Target, ubiquitin-like protein 5: MIEVVCNDRLGKKVRVKCNTDDTIGDLKKLIAAQTGTHWSKIVLKKWYTIFKDHISLGDYEIHDGMNLELYYQ

Starting nanobody: QVQLVESGGGLVQAGGSLRLSCAASGSVSSNAFLGWYRQAPGKQREVVATSLFGGSTYYADSVKGRFTISRDNDKNTVDLQMNNLKPEDTADYYCRALVFDERYGDTIYWGQGTQVTVSS

Modelled complex:
Amino acid sequence: MIEVVCNDRLGKKVRVKCNTDDTIGDLKKLIAAQTGTHWSKIVLKKWYTIFKDHISLGDYEIHDGMNLELYYQ
Amino acid sequence: QVQLVESGGGLVQAGGSLRLSCAASGSVSSNAFLGWYRQAPGKQREVVATSLFGGSTYYADSVKGRFTISRDNDKNTVDLQMNNLKPEDTADYYCRALVFDERYGDTIYWGQGTQVTVSS
């Protein structure tokens, strides 16, 4: 169980408890539940890279307390 | 394709130091995370340290302050300086690359591993 912090372009923070075995797609669905946005409209970035839905948080080296960039399409 | 070749493992006394090196081939350049993982007998493989983008790094709590990762993008190497070694650091150490590719997808590569043994 880890917590990630997703920061949108307006400075709003979405804090999500998740697991390193969760995929980016799973994380988007958790964010969608908190924000009322459809998960497929969510883009997560860090390190100048757009994270792909099928890869796990652990595989992208996303660890507890990490800040991610949150965008809506 | 990416190939990773580790070196520098061996036997060292507790409190000692060791430097691991990983040479990456196949144009792993700056578009990749390069890091070190380890696996002790009977345990799951775990992250030790990772060199991320922009000079950013990650360290497992168990090694913070003792281990230092360094990366040379020109030589395509990632090194792990291990100081104040403890018997619990005994493991097979693996180099890992996560290579980002917009066309072919993001791919994980593993080295063959190098054994580190820390005696009391």
């Amino acid at each position: 169980m880890i917590e990630v912090v997703c920061n949108d372009r307006l400075g709003k923070k979405v804090r999500v408890k998740c697991n390193t075995d969760d995929t980016i797609g799973d994380l988007k669905k958790l964010i969608a539940a908190q924000t009322g946005t459809h998960w497929s409209k969510i883009v997560l970035k860090k390190w100048y890279t757009i994270f792909k839905d099928h890869i796990s948080l652990g595989d992208y080296e996303i660890h507890d307390g990490m800040n991610l960039e949150l965008y809506y399409q | 394709q990416v190939q990773l070749v580790e070196s520098g493992g061996g036997l060292v006394q507790a409190g000692g130091s060791l430097r691991l090196s990983c040479a990456a081939s196949g144009s792993v350049s700056s578009n990749a995370f390069l890091g070190w993982y380890r696996q002790a007998p009977g345990k799951q493989r775990e992250v030790v340290a990772t060199s991320l983008f922009g000079g950013s790094t990650y360290y497992a709590d168990s090694v913070k302050g003792r281990f230092t990762i360094s990366r040379d993008n020109d030589k395509n190497t990632v090194d792990l300086q291990m100081n104040n070694l403890k018997p619990e650091d005994t493991a097979d150490y693996y180099c890992r690359a996560l290579v980002f590719d917009e066309r072919y997808g993001d791919t994980i590569y593993w080295g063959q591993g190098t054994q580190v043994t820390v005696s009391s």

The site spans the target's W47 to M66, mostly loops, with a helical turn at G58 to Y60. It offers aromatic surfaces (W47, Y60), acids (D59, E61) and a basic K52. Residues are numbered sequentially along each chain, not by an antibody scheme. All structures and binding changes here are computed rather than measured.

## Step 1: positions 33 and 58

What does F33Q+Y58F do to the starting nanobody?

Result: It is predicted to diminish binding. Originally, F33 in CDR1 rests against the target's W47 and E61, and Y58 in CDR2 against its H63. The variant loses an aromatic ring and a hydroxyl and has no reliable pose, so neither substitution can be singled out.

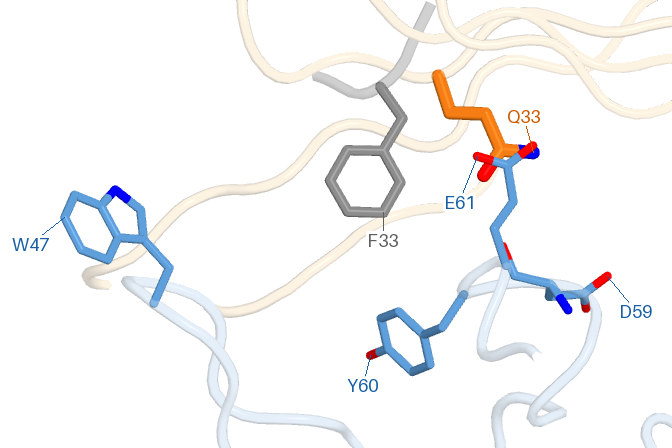
F33Q near the target's W47, Y60 and E61, with the old side chain gray, the new one orange and target residues blue. Here and below, any dashes link polar atoms that lie close in one sampled model; the text counts only contacts that most of the models share.

## Step 2: position 105

How does G105D in CDR3 fare?

Result: It is predicted to boost binding. Glycine makes no lasting contact, whereas aspartate hydrogen-bonds to the target's H54, and the binder's D101 gains a backbone hydrogen bond to the target's K52. G105D enters the working design, the best so far and the basis for each comparison.

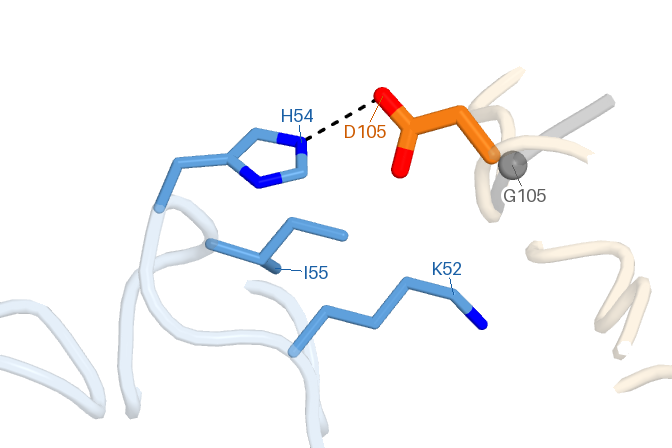
G105D beside the target's K52, H54 and I55.

## Step 3: positions 33 and 106

What follows from F33S+D106N?

Result: A large drop in binding is predicted, with no dependable pose. D106 in CDR3 normally forms a salt bridge with the target's K52 and a hydrogen bond with its Y60. Removing that charge, the F33 ring, or both could be responsible.

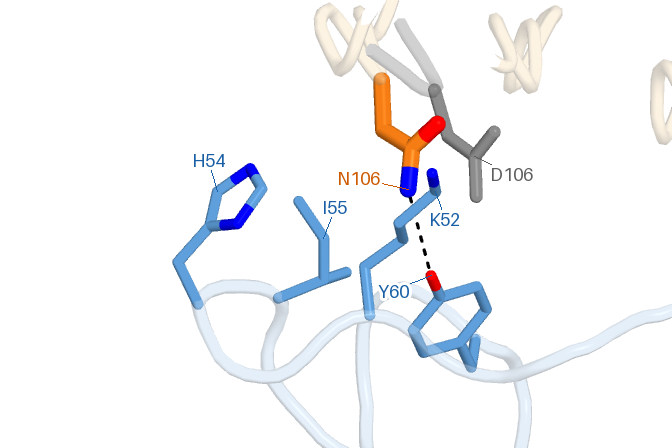
D106N near the target's K52, I55 and Y60.

## Step 4: positions 50 and 106

How does the conservative pair T50S+D106E compare?

Result: It is predicted to be very harmful. T50 in CDR2 touches and hydrogen-bonds to the target's E61. Serine keeps the hydroxyl and glutamate keeps the charge at 106, so shape may matter, but the pose is too uncertain to tell.

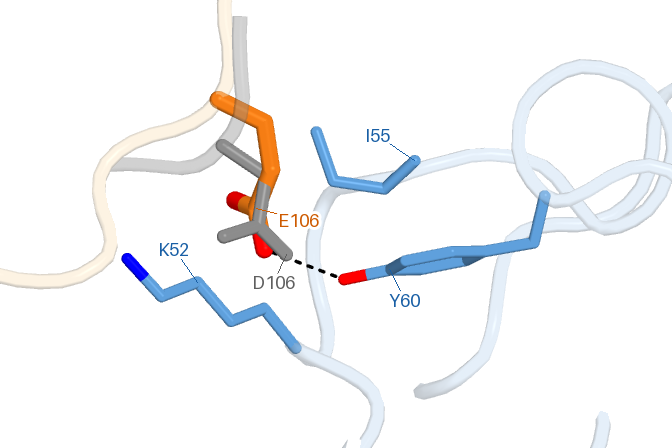
D106E near the target's K52, I55 and Y60.

## Step 5: position 108

What is the effect of I108K in CDR3?

Result: It is predicted to diminish binding sharply. I108 lies against the target's D59, where an opposite charge might seem attractive, yet no credible pose emerges. Lysine may crowd the binder's R96, which already pairs with that acid.

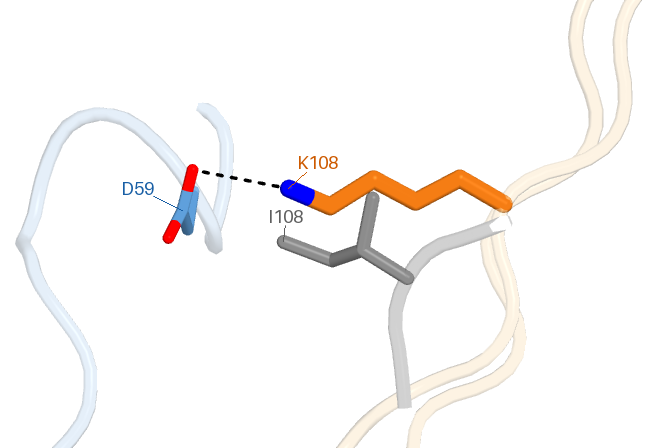
I108K beside the target's D59.

## Step 6: position 58

What happens with Y58I?

Result: The substitution is predicted to be harmful. Isoleucine trades contact with the target's H63 for its W47, E61 and M66. Meanwhile, the binder's F33 loses touch with E61 and D105 loses its hydrogen bond to H54, so the new packing seems to cost contacts elsewhere.

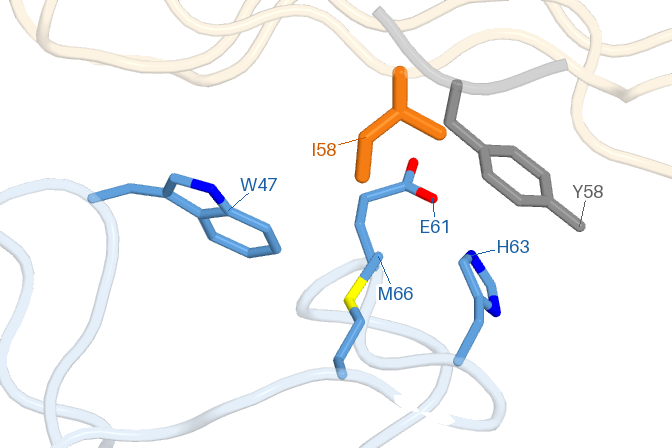
Y58I among the target's W47, E61, H63 and M66.

## Step 7: positions 28 and 107

Where does V28I+T107P lead?

Result: It is predicted to diminish binding. Neither position steadily touches the target, before or after. However, the binder's D101 and D106 lose their polar links to the target's K52. Proline may distort CDR3, though it is not tested alone.

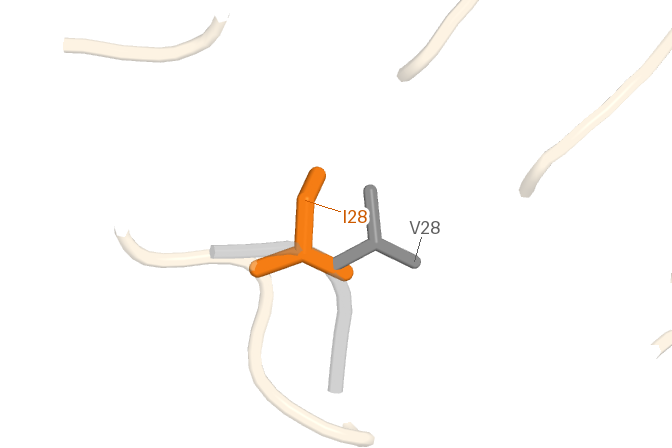
V28I, with no target residue close enough to be drawn.

## Step 8: position 105

How does D105S compare?

Result: Weaker binding is predicted. Serine still hydrogen-bonds to the target's H54, so the contacts do not explain the loss. Aspartate's negative charge near the target's K52 may be what counts.

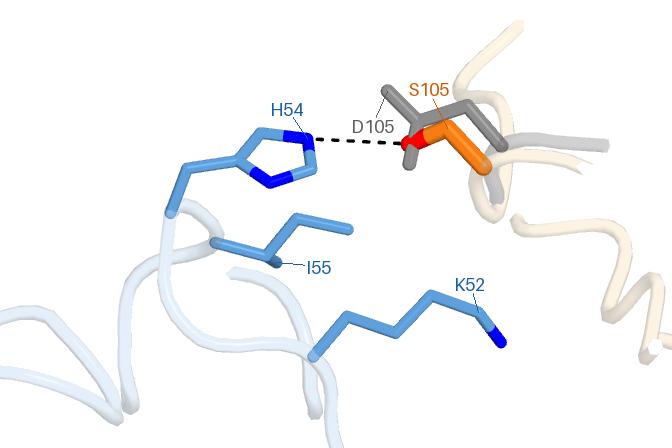
D105S beside the target's K52, H54 and I55.

## Step 9: position 52

What does L52Y in CDR2 do?

Result: It is predicted to boost binding greatly. In the working design, leucine touches only the target's E61. Tyrosine spans W47, E61 and M66 and hydrogen-bonds to the E61 backbone, suggesting that a broad ring with a polar tip suits this patch. L52Y is carried forward.

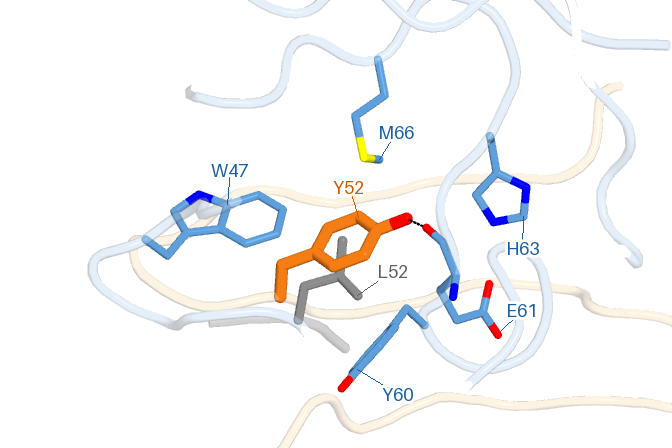
L52Y among the target's W47, E61 and M66.

## Step 10: positions 53 and 106

What comes of F53P+D106W?

Result: The pair is predicted to be helpful, and both substitutions join the working design. Proline in CDR2 retains phenylalanine's contact with the target's W47. Tryptophan keeps the packing with K52 and I55 and the Y60 hydrogen bond, and adds packing against T49 and Y60. The salt bridge to the target's K52 passes to the binder's D105, while F100 leaves T49 and F51. The credit cannot be divided between the substitutions.

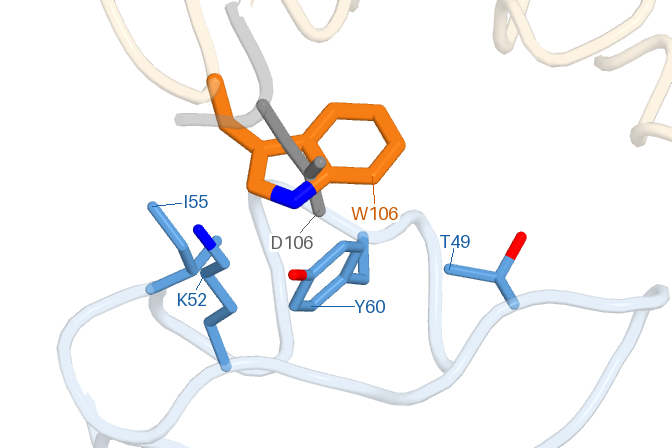
D106W among the target's T49, K52, I55 and Y60.

## Step 11: positions 52 and 96

How does Y52V+R96E fare?

Result: It is predicted to be very harmful, leaving no trustworthy pose. Valine lacks tyrosine's reach and hydroxyl. R96 in CDR3 bonds to the target's D59 backbone and forms a salt bridge with its E61, and glutamate would likely repel these acids. Either change could account for the loss.

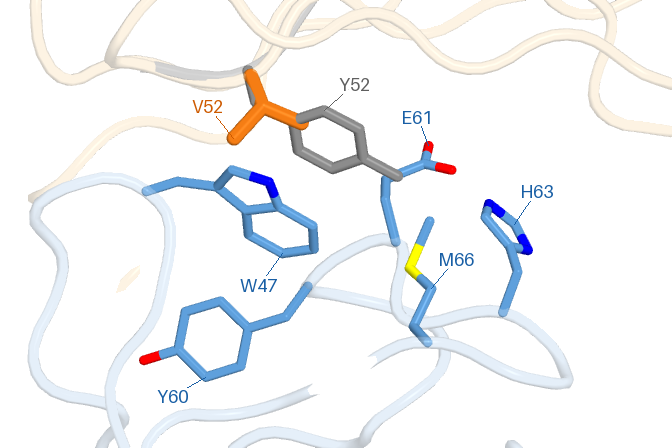
Y52V laid onto the earlier design's pose, near the target's W47, E61 and M66.

## Step 12: position 53

What does P53S change?

Result: It is predicted to diminish binding. Serine exchanges packing against the target's W47 for a hydrogen bond to that residue's backbone. Nonpolar contact, or proline's rigidity, appears to be worth more here.

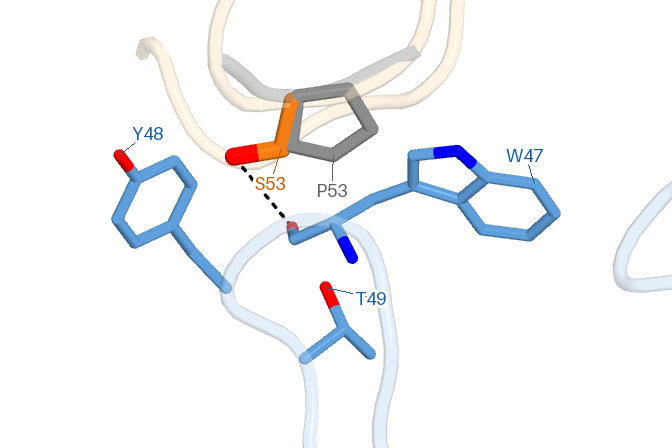
P53S near the target's W47, Y48 and T49.

## Step 13: position 96

What is the outcome of R96K?

Result: It is predicted to be harmless, with no clear gain. Lysine preserves the hydrogen bond to the target's D59 backbone and the salt bridge to E61, so either basic side chain seems to serve. The working design keeps arginine.

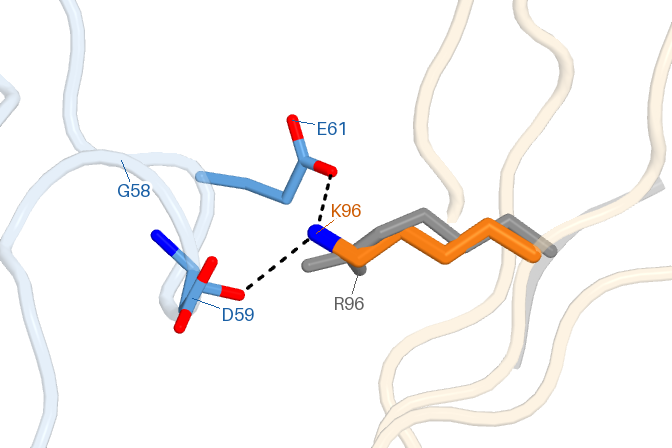
R96K beside the target's G58, D59 and E61.

## Step 14: position 108

How does I108N compare?

Result: Predicted binding is about the same, and isoleucine stays. Asparagine only grazes the target's D59, so packing here appears dispensable. The penalty in step 5 therefore probably reflects lysine's charge or length.

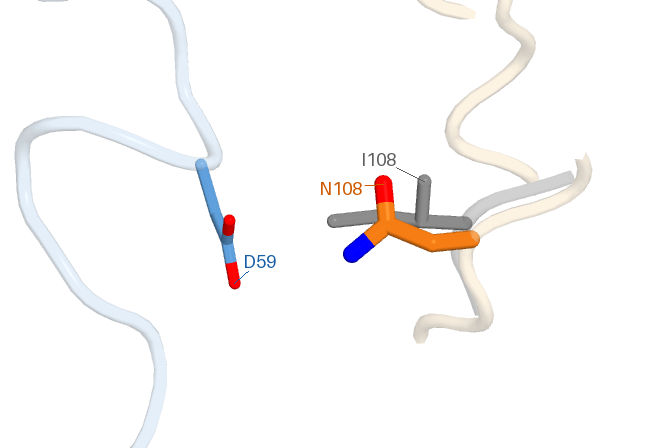
I108N beside the target's D59.

## Step 15: position 52

What happens with Y52K?

Result: Predicted binding falls steeply, and the model settles on no reliable pose. Despite the target's acidic E61 nearby, a flexible cation apparently cannot replace the ring lying across W47, E61 and M66.

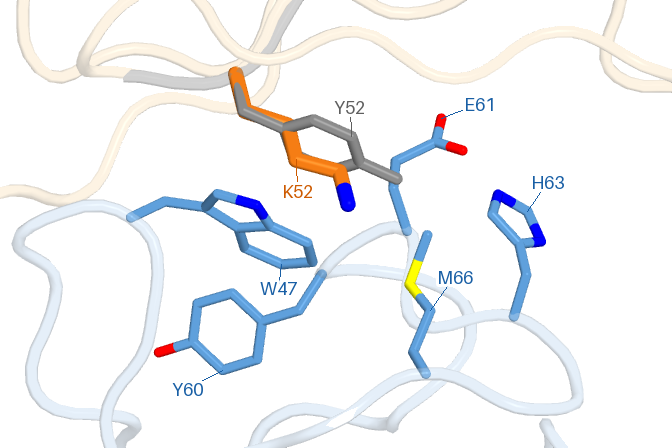
Y52K laid onto the earlier design's pose, near the target's W47, E61 and M66.

## Step 16: positions 96 and 98

What does R96K+L98V do?

Result: It is predicted to diminish binding greatly. L98 in CDR3 rests on the target's Y60, whereas the shorter valine merely brushes D59. K96 keeps the E61 salt bridge but loses the D59 backbone bond. Since R96K alone is tolerated, L98V is implicated, by itself or in combination.

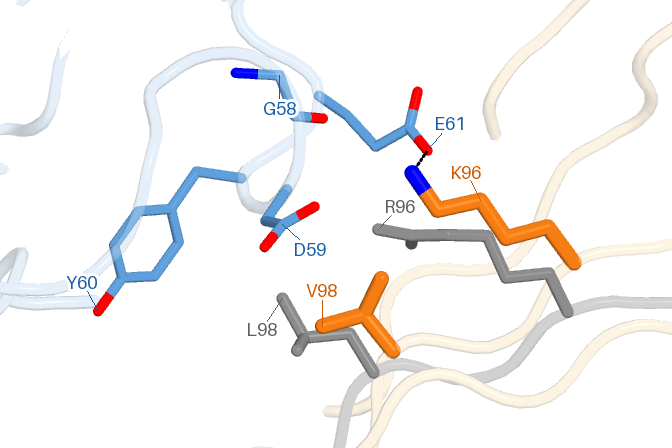
R96K+L98V near the target's D59, Y60 and E61.

## What the target wants

The best design carries L52Y+F53P+G105D+D106W. It is predicted to bind far better than the start, with a confidently modelled interface.

Final nanobody: QVQLVESGGGLVQAGGSLRLSCAASGSVSSNAFLGWYRQAPGKQREVVATSYPGGSTYYADSVKGRFTISRDNDKNTVDLQMNNLKPEDTADYYCRALVFDERYDWTIYWGQGTQVTVSS

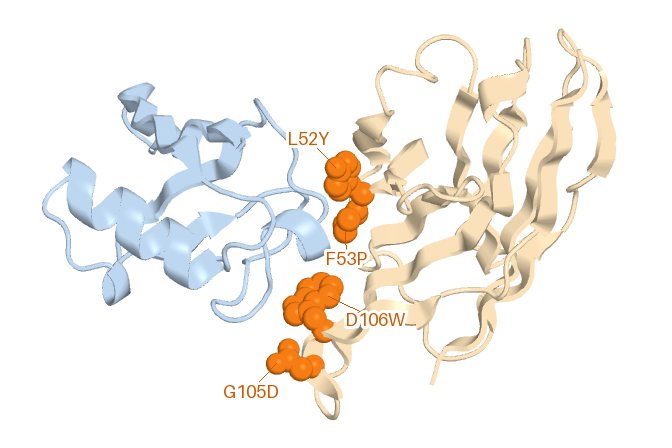
The final complex, with the target pale blue, the binder pale orange and side chains that differ from the start as orange spheres.

Around the target's W47, H63 and M66, the predictions favor ring-shaped binder side chains: tyrosine at 52 above all, proline over serine at 53, and tyrosine over isoleucine at 58. The target's E61 takes hydrogen bonds from the binder's framework Y37 and from T50, and pairs with arginine or lysine at 96. Its Y60 is covered by the binder's F33, L98 and W106, although these are only changed alongside other positions. Near the target's K52 and H54, aspartate is favored at 105.

The predictions argue against lysine at binder positions 52 and 108, even with acids nearby, and against serine at 53 or 105, despite its hydrogen bonds. Paired substitutions also counsel caution over shrinking F33 or L98, reversing the charge at 96, or placing proline at 107.